The starting design was a 70-residue minibinder directed against a copper(I)-binding protein from Pseudomonadota.

Target sequence: MPKNRTSAFSVSIALALLAATAAHAQVTVQDAWVRASVPNQKATGAFMRLNAAKDTRLVSVSSPAAPLAEIHEMKMEGDVMKMREVPAVELPAGKAVELKPGGYHVMLMDLPKPVKEGDTVPITLVFEGKDGKRESMEVKAQARGVSASQAPAGHGDHKH

Starting binder sequence: MSKKEKLEKNIKRLIEAFYVMMLEIYGDDLEKRIGKPVRVIMEGKGIKLSIEFTHKTLDTVEIKYEVLKQ

All structures and binding outcomes described here were computed, and none was measured.

The binder sat on the target's β-strands and neighbouring loops, using mainly its first helix and first strand. Along the helix, Ala17, Phe18, Met21, Met22 and Tyr26 covered a hydrophobic surface that included target Phe47, Met74, Met81, Met83 and Met107. Salt bridges flanked this patch, joining binder Arg13 to target Asp110 and binder Glu24 to target Arg35. In the strand, binder Arg39, Ile41 and Glu43 formed backbone hydrogen bonds with target Met81, Met83 and Glu85, and just beyond it binder Lys45 paired with target Glu70.

Each mutant carried one swap in the binder and was compared with the parent sequence, meaning the best design up to that point.

## Mutant 1: M21F

Binder Met21, in the first helix, lay against target Phe47, Met74, His105 and Met107. The predicted change in binding for M21F was a decrease. The mutant could not be placed reliably on the target, so its contacts were unknown. A rigid aromatic ring may have fitted poorly in a site to which flexible methionine could adapt.

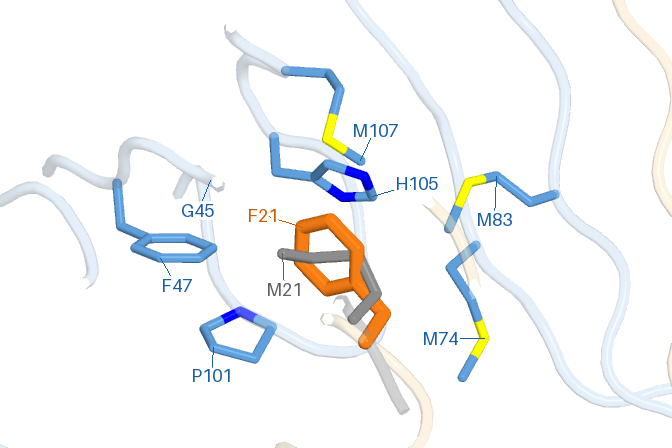
The M21F swap, with the old side chain in gray, the new one in orange and target residues, including Phe47, Met74, His105 and Met107, in blue. Here and below, any dashes link polar atoms that lie close in one sampled model; a bond that most other predictions lack is treated as absent in the text.

## Mutant 2: R13G

Binder Arg13 reached from the helix across target Leu68 and Met109 to form its salt bridge with Asp110. When it came to R13G, modelled binding became far worse. No dependable bound structure emerged. Glycine offers neither a charge nor a side chain for packing, and it tends to destabilize helices, all of which may have contributed.

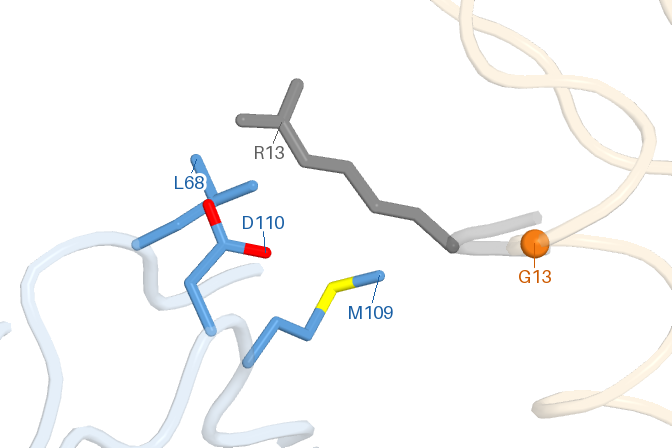
The R13G mutant superimposed on the pose of the parent sequence, beside target Leu68, Met109 and Asp110.

## Mutant 3: E43I

Binder Glu43, in the first strand, made backbone hydrogen bonds with target Met83 and Glu85 and rested against Arg84. The E43I mutant was predicted to bind about as well as the parent sequence and was not carried forward. Isoleucine preserved all of these contacts, suggesting that a β-branched residue suited to strands could stand in for the acidic one.

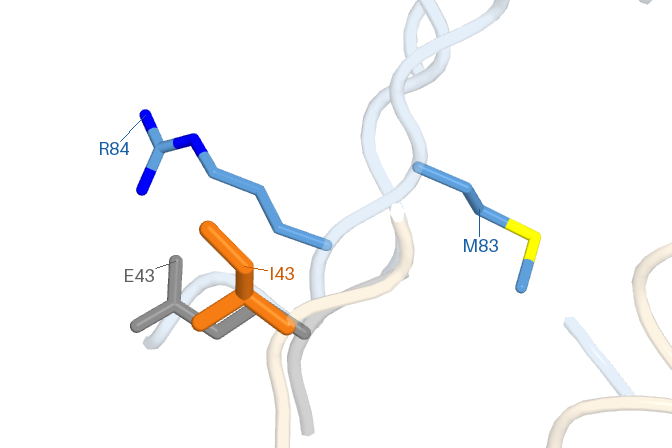
The E43I swap beside target Met83 and Arg84.

## Mutant 4: E16K

Binder Glu16, on the helix, lay against target Lys42. Predicted affinity was compromised by E16K. The new lysine found no lasting partner, and contacts were lost between binder Phe18 and target Met81 and between binder Glu43 and target Arg84, although binder Ile25 reached Met81. Placing a positive charge beside target Lys42 probably turned attraction into repulsion.

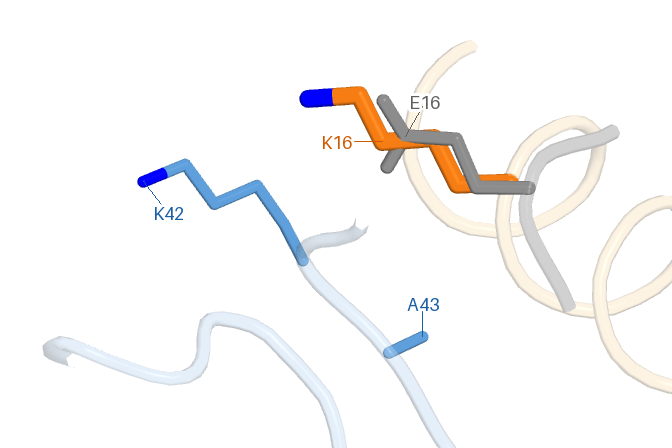
The E16K swap with target Lys42 and Ala43.

## Mutant 5: E43M

This swap placed methionine at binder Glu43, the strand residue that paired with target Met83 and Glu85 and touched Arg84. The computed effect of E43M was a reduction in binding. The backbone hydrogen bonds survived, but packing against Arg84 did not, and binder Phe18 parted from target Met83. Because the equally uncharged isoleucine had been tolerated, lost packing was a likelier cause than lost charge.

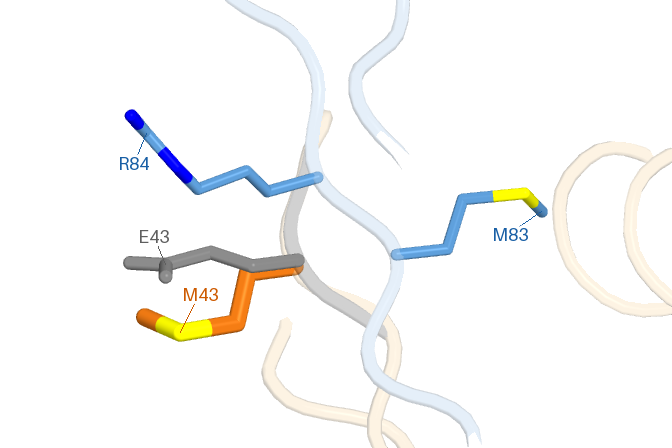
The E43M swap next to target Met83 and Arg84.

## Mutant 6: R33K

Binder Arg33, in a loop, only grazed target Met76. With R33K, predicted binding stayed about where it was, and the parent sequence was retained. Lysine made no persistent contact with the target. The swap conserved the charge and gave up only a marginal contact, which probably explained its lack of effect.

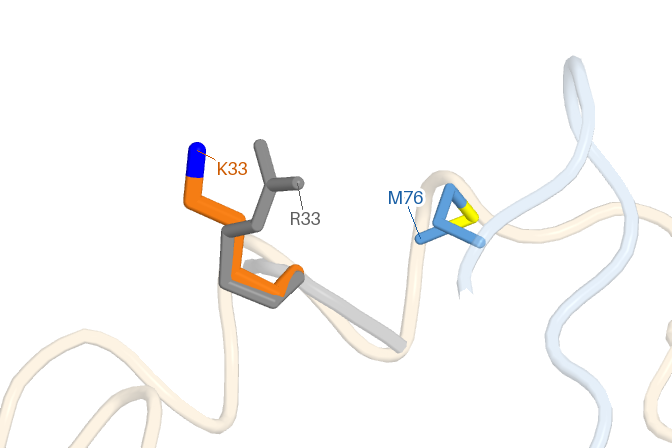
The R33K swap near target Met76.

## Mutant 7: E24Y

Binder Glu24, on the helix, formed a salt bridge with target Arg35 and also touched Pro101. The E24Y mutant was predicted to bind less well. Tyrosine still contacted both residues and extended to target Trp33 and Phe47, but could not form the salt bridge. Nearby, binder Phe18 lost target Met81 and Met83, and binder Ile25 exchanged Pro101 for Met81. The added aromatic contacts apparently did not make up for the missing charge pair and the disturbed packing.

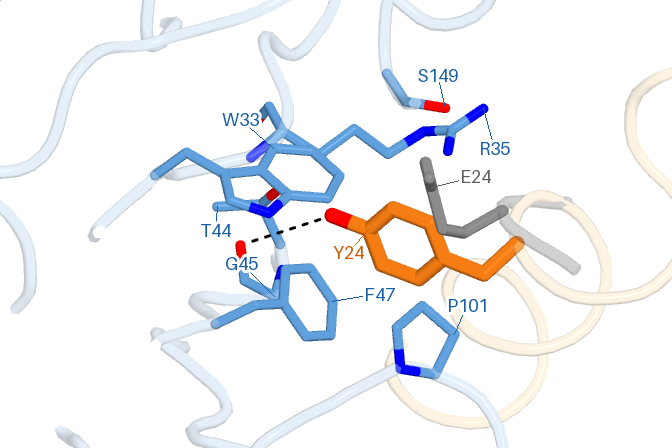
The E24Y swap among target residues including Trp33, Arg35, Phe47 and Pro101.

## Mutant 8: T57S

Binder Thr57 lay in the second strand and had no regular contact with the target. Predicted affinity was greatly improved by T57S, and this mutant became the parent sequence. Serine likewise stayed off the interface, but binder Arg13 now packed against its salt-bridge partner, target Asp110, and binder Glu24 reached target Phe47. Removing a methyl group may have let the binder settle differently, although the contacts did not explain so large a gain.

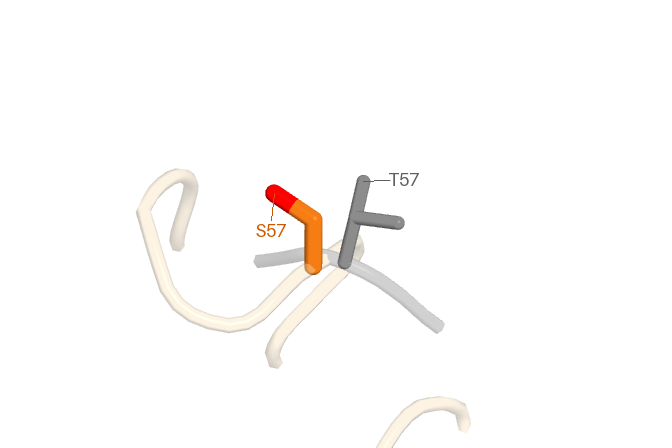
The T57S swap, with the earlier binder superimposed on the new pose and no target residue near enough to be drawn.

## Mutant 9: A17S

Binder Ala17, in the helix, sat against target Met107. For A17S, the modelled change in binding was a decrease. Serine kept the same contact, so the cost probably came from placing a hydroxyl group against a nonpolar surface, or from serine's weaker preference for helices.

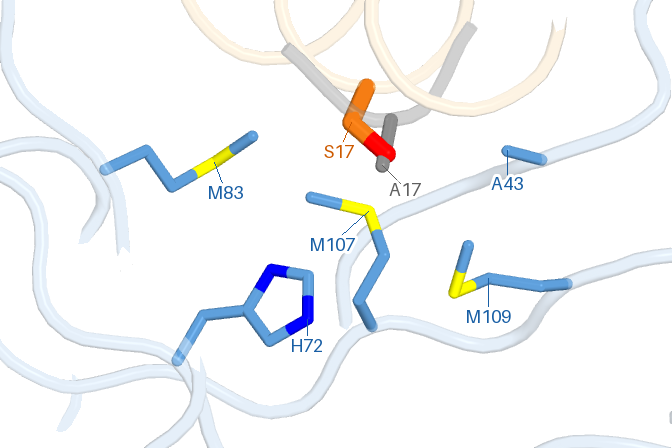
The A17S swap with target Ala43, His72, Met83, Met107 and Met109.

## Mutant 10: I25R

Binder Ile25, late in the helix, touched target Met74, Pro101 and Gly102. In the case of I25R, predicted binding got worse. Arginine lay against target Met76 and Met81 instead, while binder Met21, Met22 and Glu24 lost their respective contacts with target Met74, Met81 and Phe47. The long, charged side chain seemed unable to fill the site of the compact isoleucine, loosening the packing around it.

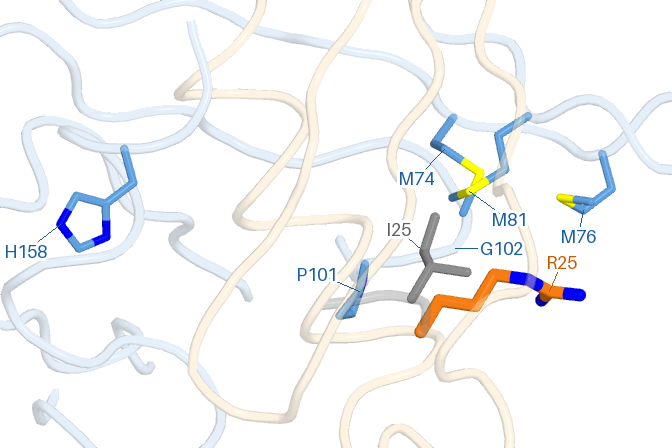
The I25R swap among target residues including Met74, Met76, Met81, Pro101 and Gly102.

## Mutant 11: R13D

In the parent sequence, binder Arg13 leaned on target Leu68 and formed a salt bridge with Asp110. The R13D mutant was expected to bind far more weakly. Aspartate touched target Met109 and brought a negative charge close to Asp110, probably replacing attraction with repulsion. Binder Val20 also lost target Ala43, and binder Glu24 lost target Phe47. A new salt bridge from binder Lys9 to Asp110 and a hydrogen bond from binder Glu16 to the backbone of target Lys42 did not compensate.

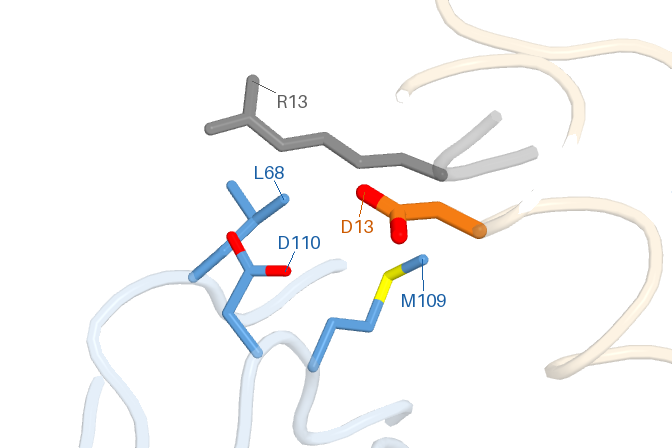
The R13D swap beside target Leu68, Met109 and Asp110.

## Mutant 12: R13F

This swap put an aromatic ring in place of binder Arg13, the partner of target Leu68 and Asp110. Computed affinity for R13F was severely compromised. Phenylalanine lay against target Met109 and Asp110 with no salt bridge, while binder Leu23 and Val40 picked up target Gln150 and Met81, respectively. Together with the glycine and aspartate mutants, this suggested that the position needed arginine's positive charge and reach, for which bulk was no substitute.

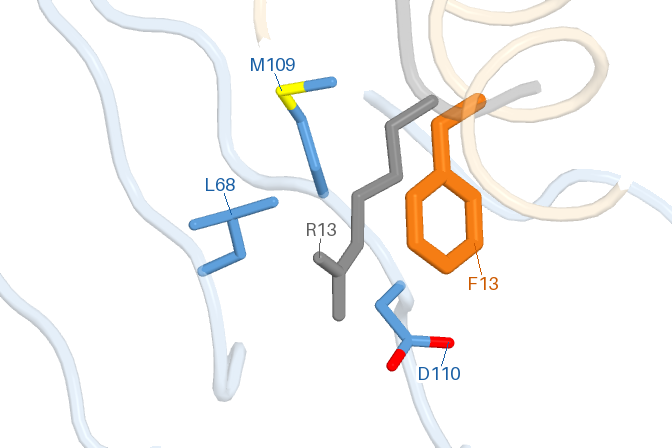
The R13F swap with target Leu68, Met109 and Asp110.

## Mutant 13: V20M

Binder Val20, in the helix, nestled against target Gln41, Ala43 and Thr44. The predicted result of V20M was a drop in binding. Methionine kept Thr44 but traded the other partners for target Arg35 and Gly45. A short, branched side chain probably matched this close approach to the target better than a long one.

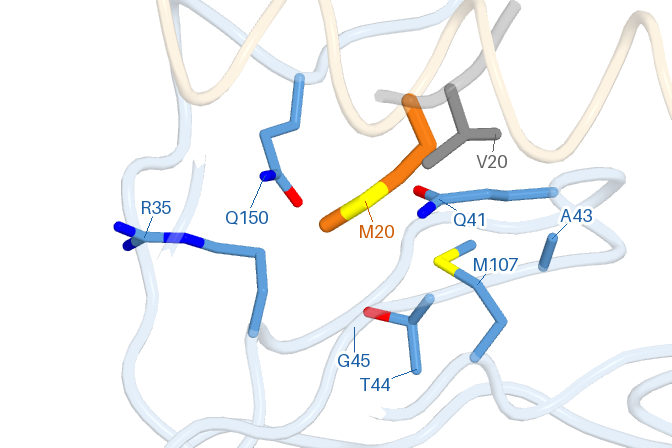
The V20M swap among target residues including Arg35, Gln41, Ala43, Thr44 and Gly45.

## Mutant 14: M21L

In the parent sequence, binder Met21 was surrounded by target Phe47, Met74, Met83, Pro101, His105 and Met107. As for M21L, modelled binding became weaker. Leucine retained all of these partners except Phe47, and binder Leu23 and Val40 gained target Gln150 and Met81, respectively. Since phenylalanine had also fared worse, the site appeared to prefer a long, unbranched side chain over hydrophobicity alone.

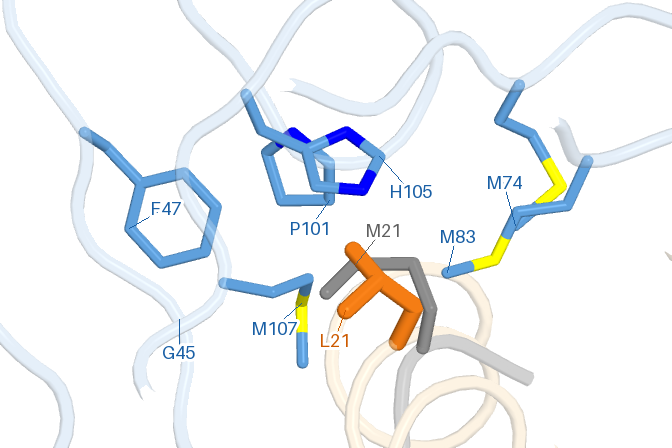
The M21L swap with target residues including Phe47, Met74, Met83, Pro101, His105 and Met107.

## Mutant 15: F18A

Binder Phe18 projected from the helix onto target Met74, Met81 and Met83. The F18A mutant was predicted to bind far better and became the parent sequence, with T57S retained. Alanine only brushed Met83, but the binder shifted on the target. Binder Leu23, Leu30 and Val40 gained target Gln150, Ser149 and Met81, respectively, whereas binder Ile25 lost Gly102 and binder Val38 lost Met81. The ring may have held the binder away from a better overall fit. The Leu23 and Val40 contacts had also appeared in poorer mutants, so they were unlikely to be the whole explanation.

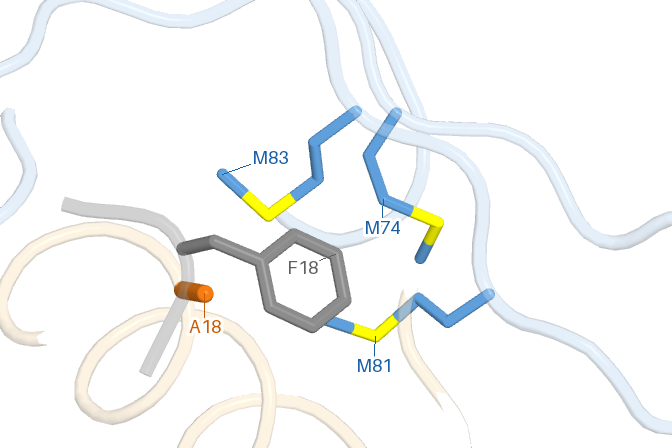
The F18A swap beside target Met74, Met81 and Met83.

## Mutant 16: D59Y

Binder Asp59 occupied a loop and had no consistent partner on the target. Modelled affinity for D59Y was reduced. Tyrosine found no stable partner either, but the binder moved, separating its Val20 from target Gln41 and its Glu24 from target Phe47. The effect was presumably indirect, and the contacts did not reveal its origin.

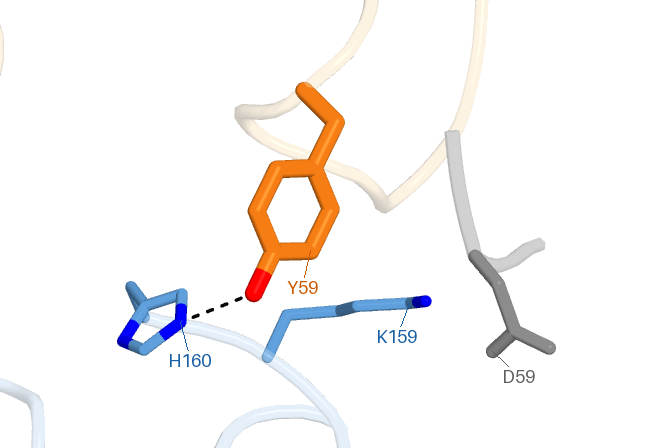
The D59Y swap near target Lys159 and His160, with the earlier binder superimposed on the new pose.

## Mutant 17: V40L

Binder Val40, in the first strand, rested on target Met81. When it came to V40L, predicted binding remained much the same, and the swap was not kept. Leucine made the same contact, suggesting that either aliphatic side chain could serve there.

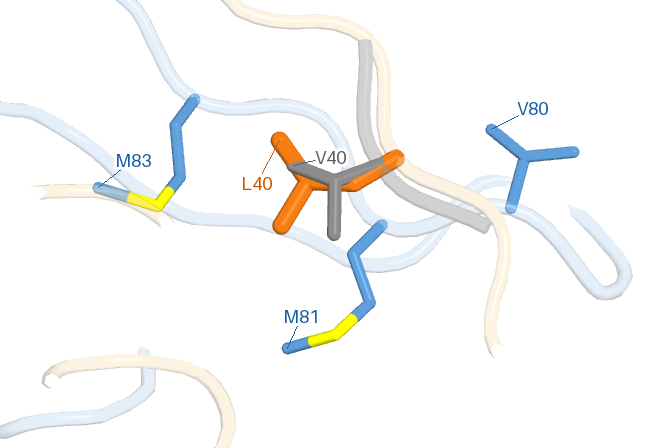
The V40L swap with target Val80, Met81 and Met83.

## The final design and the target's preferences

The best design combined F18A and T57S and was predicted to bind far better than the starting design, with a confidently modelled interface.

Final binder sequence: MSKKEKLEKNIKRLIEAAYVMMLEIYGDDLEKRIGKPVRVIMEGKGIKLSIEFTHKSLDTVEIKYEVLKQ

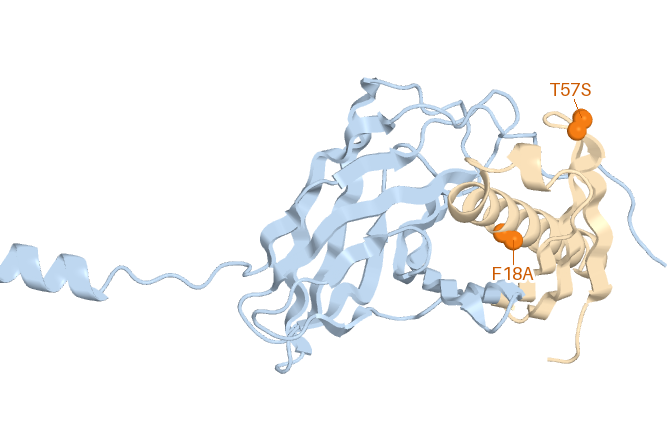
The whole final complex, with the target in pale blue, the binder in pale orange and the side chains that differ from the start as orange spheres.

The predictions favored a binder that laid a helix across the target's methionine-rich surface and paired a strand with the backbone of target Met81, Met83 and Glu85. On the helix, they preferred flexible methionine at position 21, reaching target Phe47, His105 and Met107, surrounded by compact nonpolar residues: alanine at 17 and 18, valine at 20 and isoleucine at 25. Around this core they favored complementary charges, above all binder Arg13 against target Asp110, along with binder Glu24 against target Arg35 and binder Glu16 near target Lys42. The binder strand was more tolerant, accepting valine or leucine at 40 and glutamate or isoleucine, though not methionine, at 43.

The predictions argued against removing or reversing those helix charges, introducing polar side chains at 17 or 25, and placing bulky ones at 18 or 20. Positions outside the interface also mattered, with serine preferred to threonine at 57 and aspartate to tyrosine at 59, for reasons that the contacts left unclear.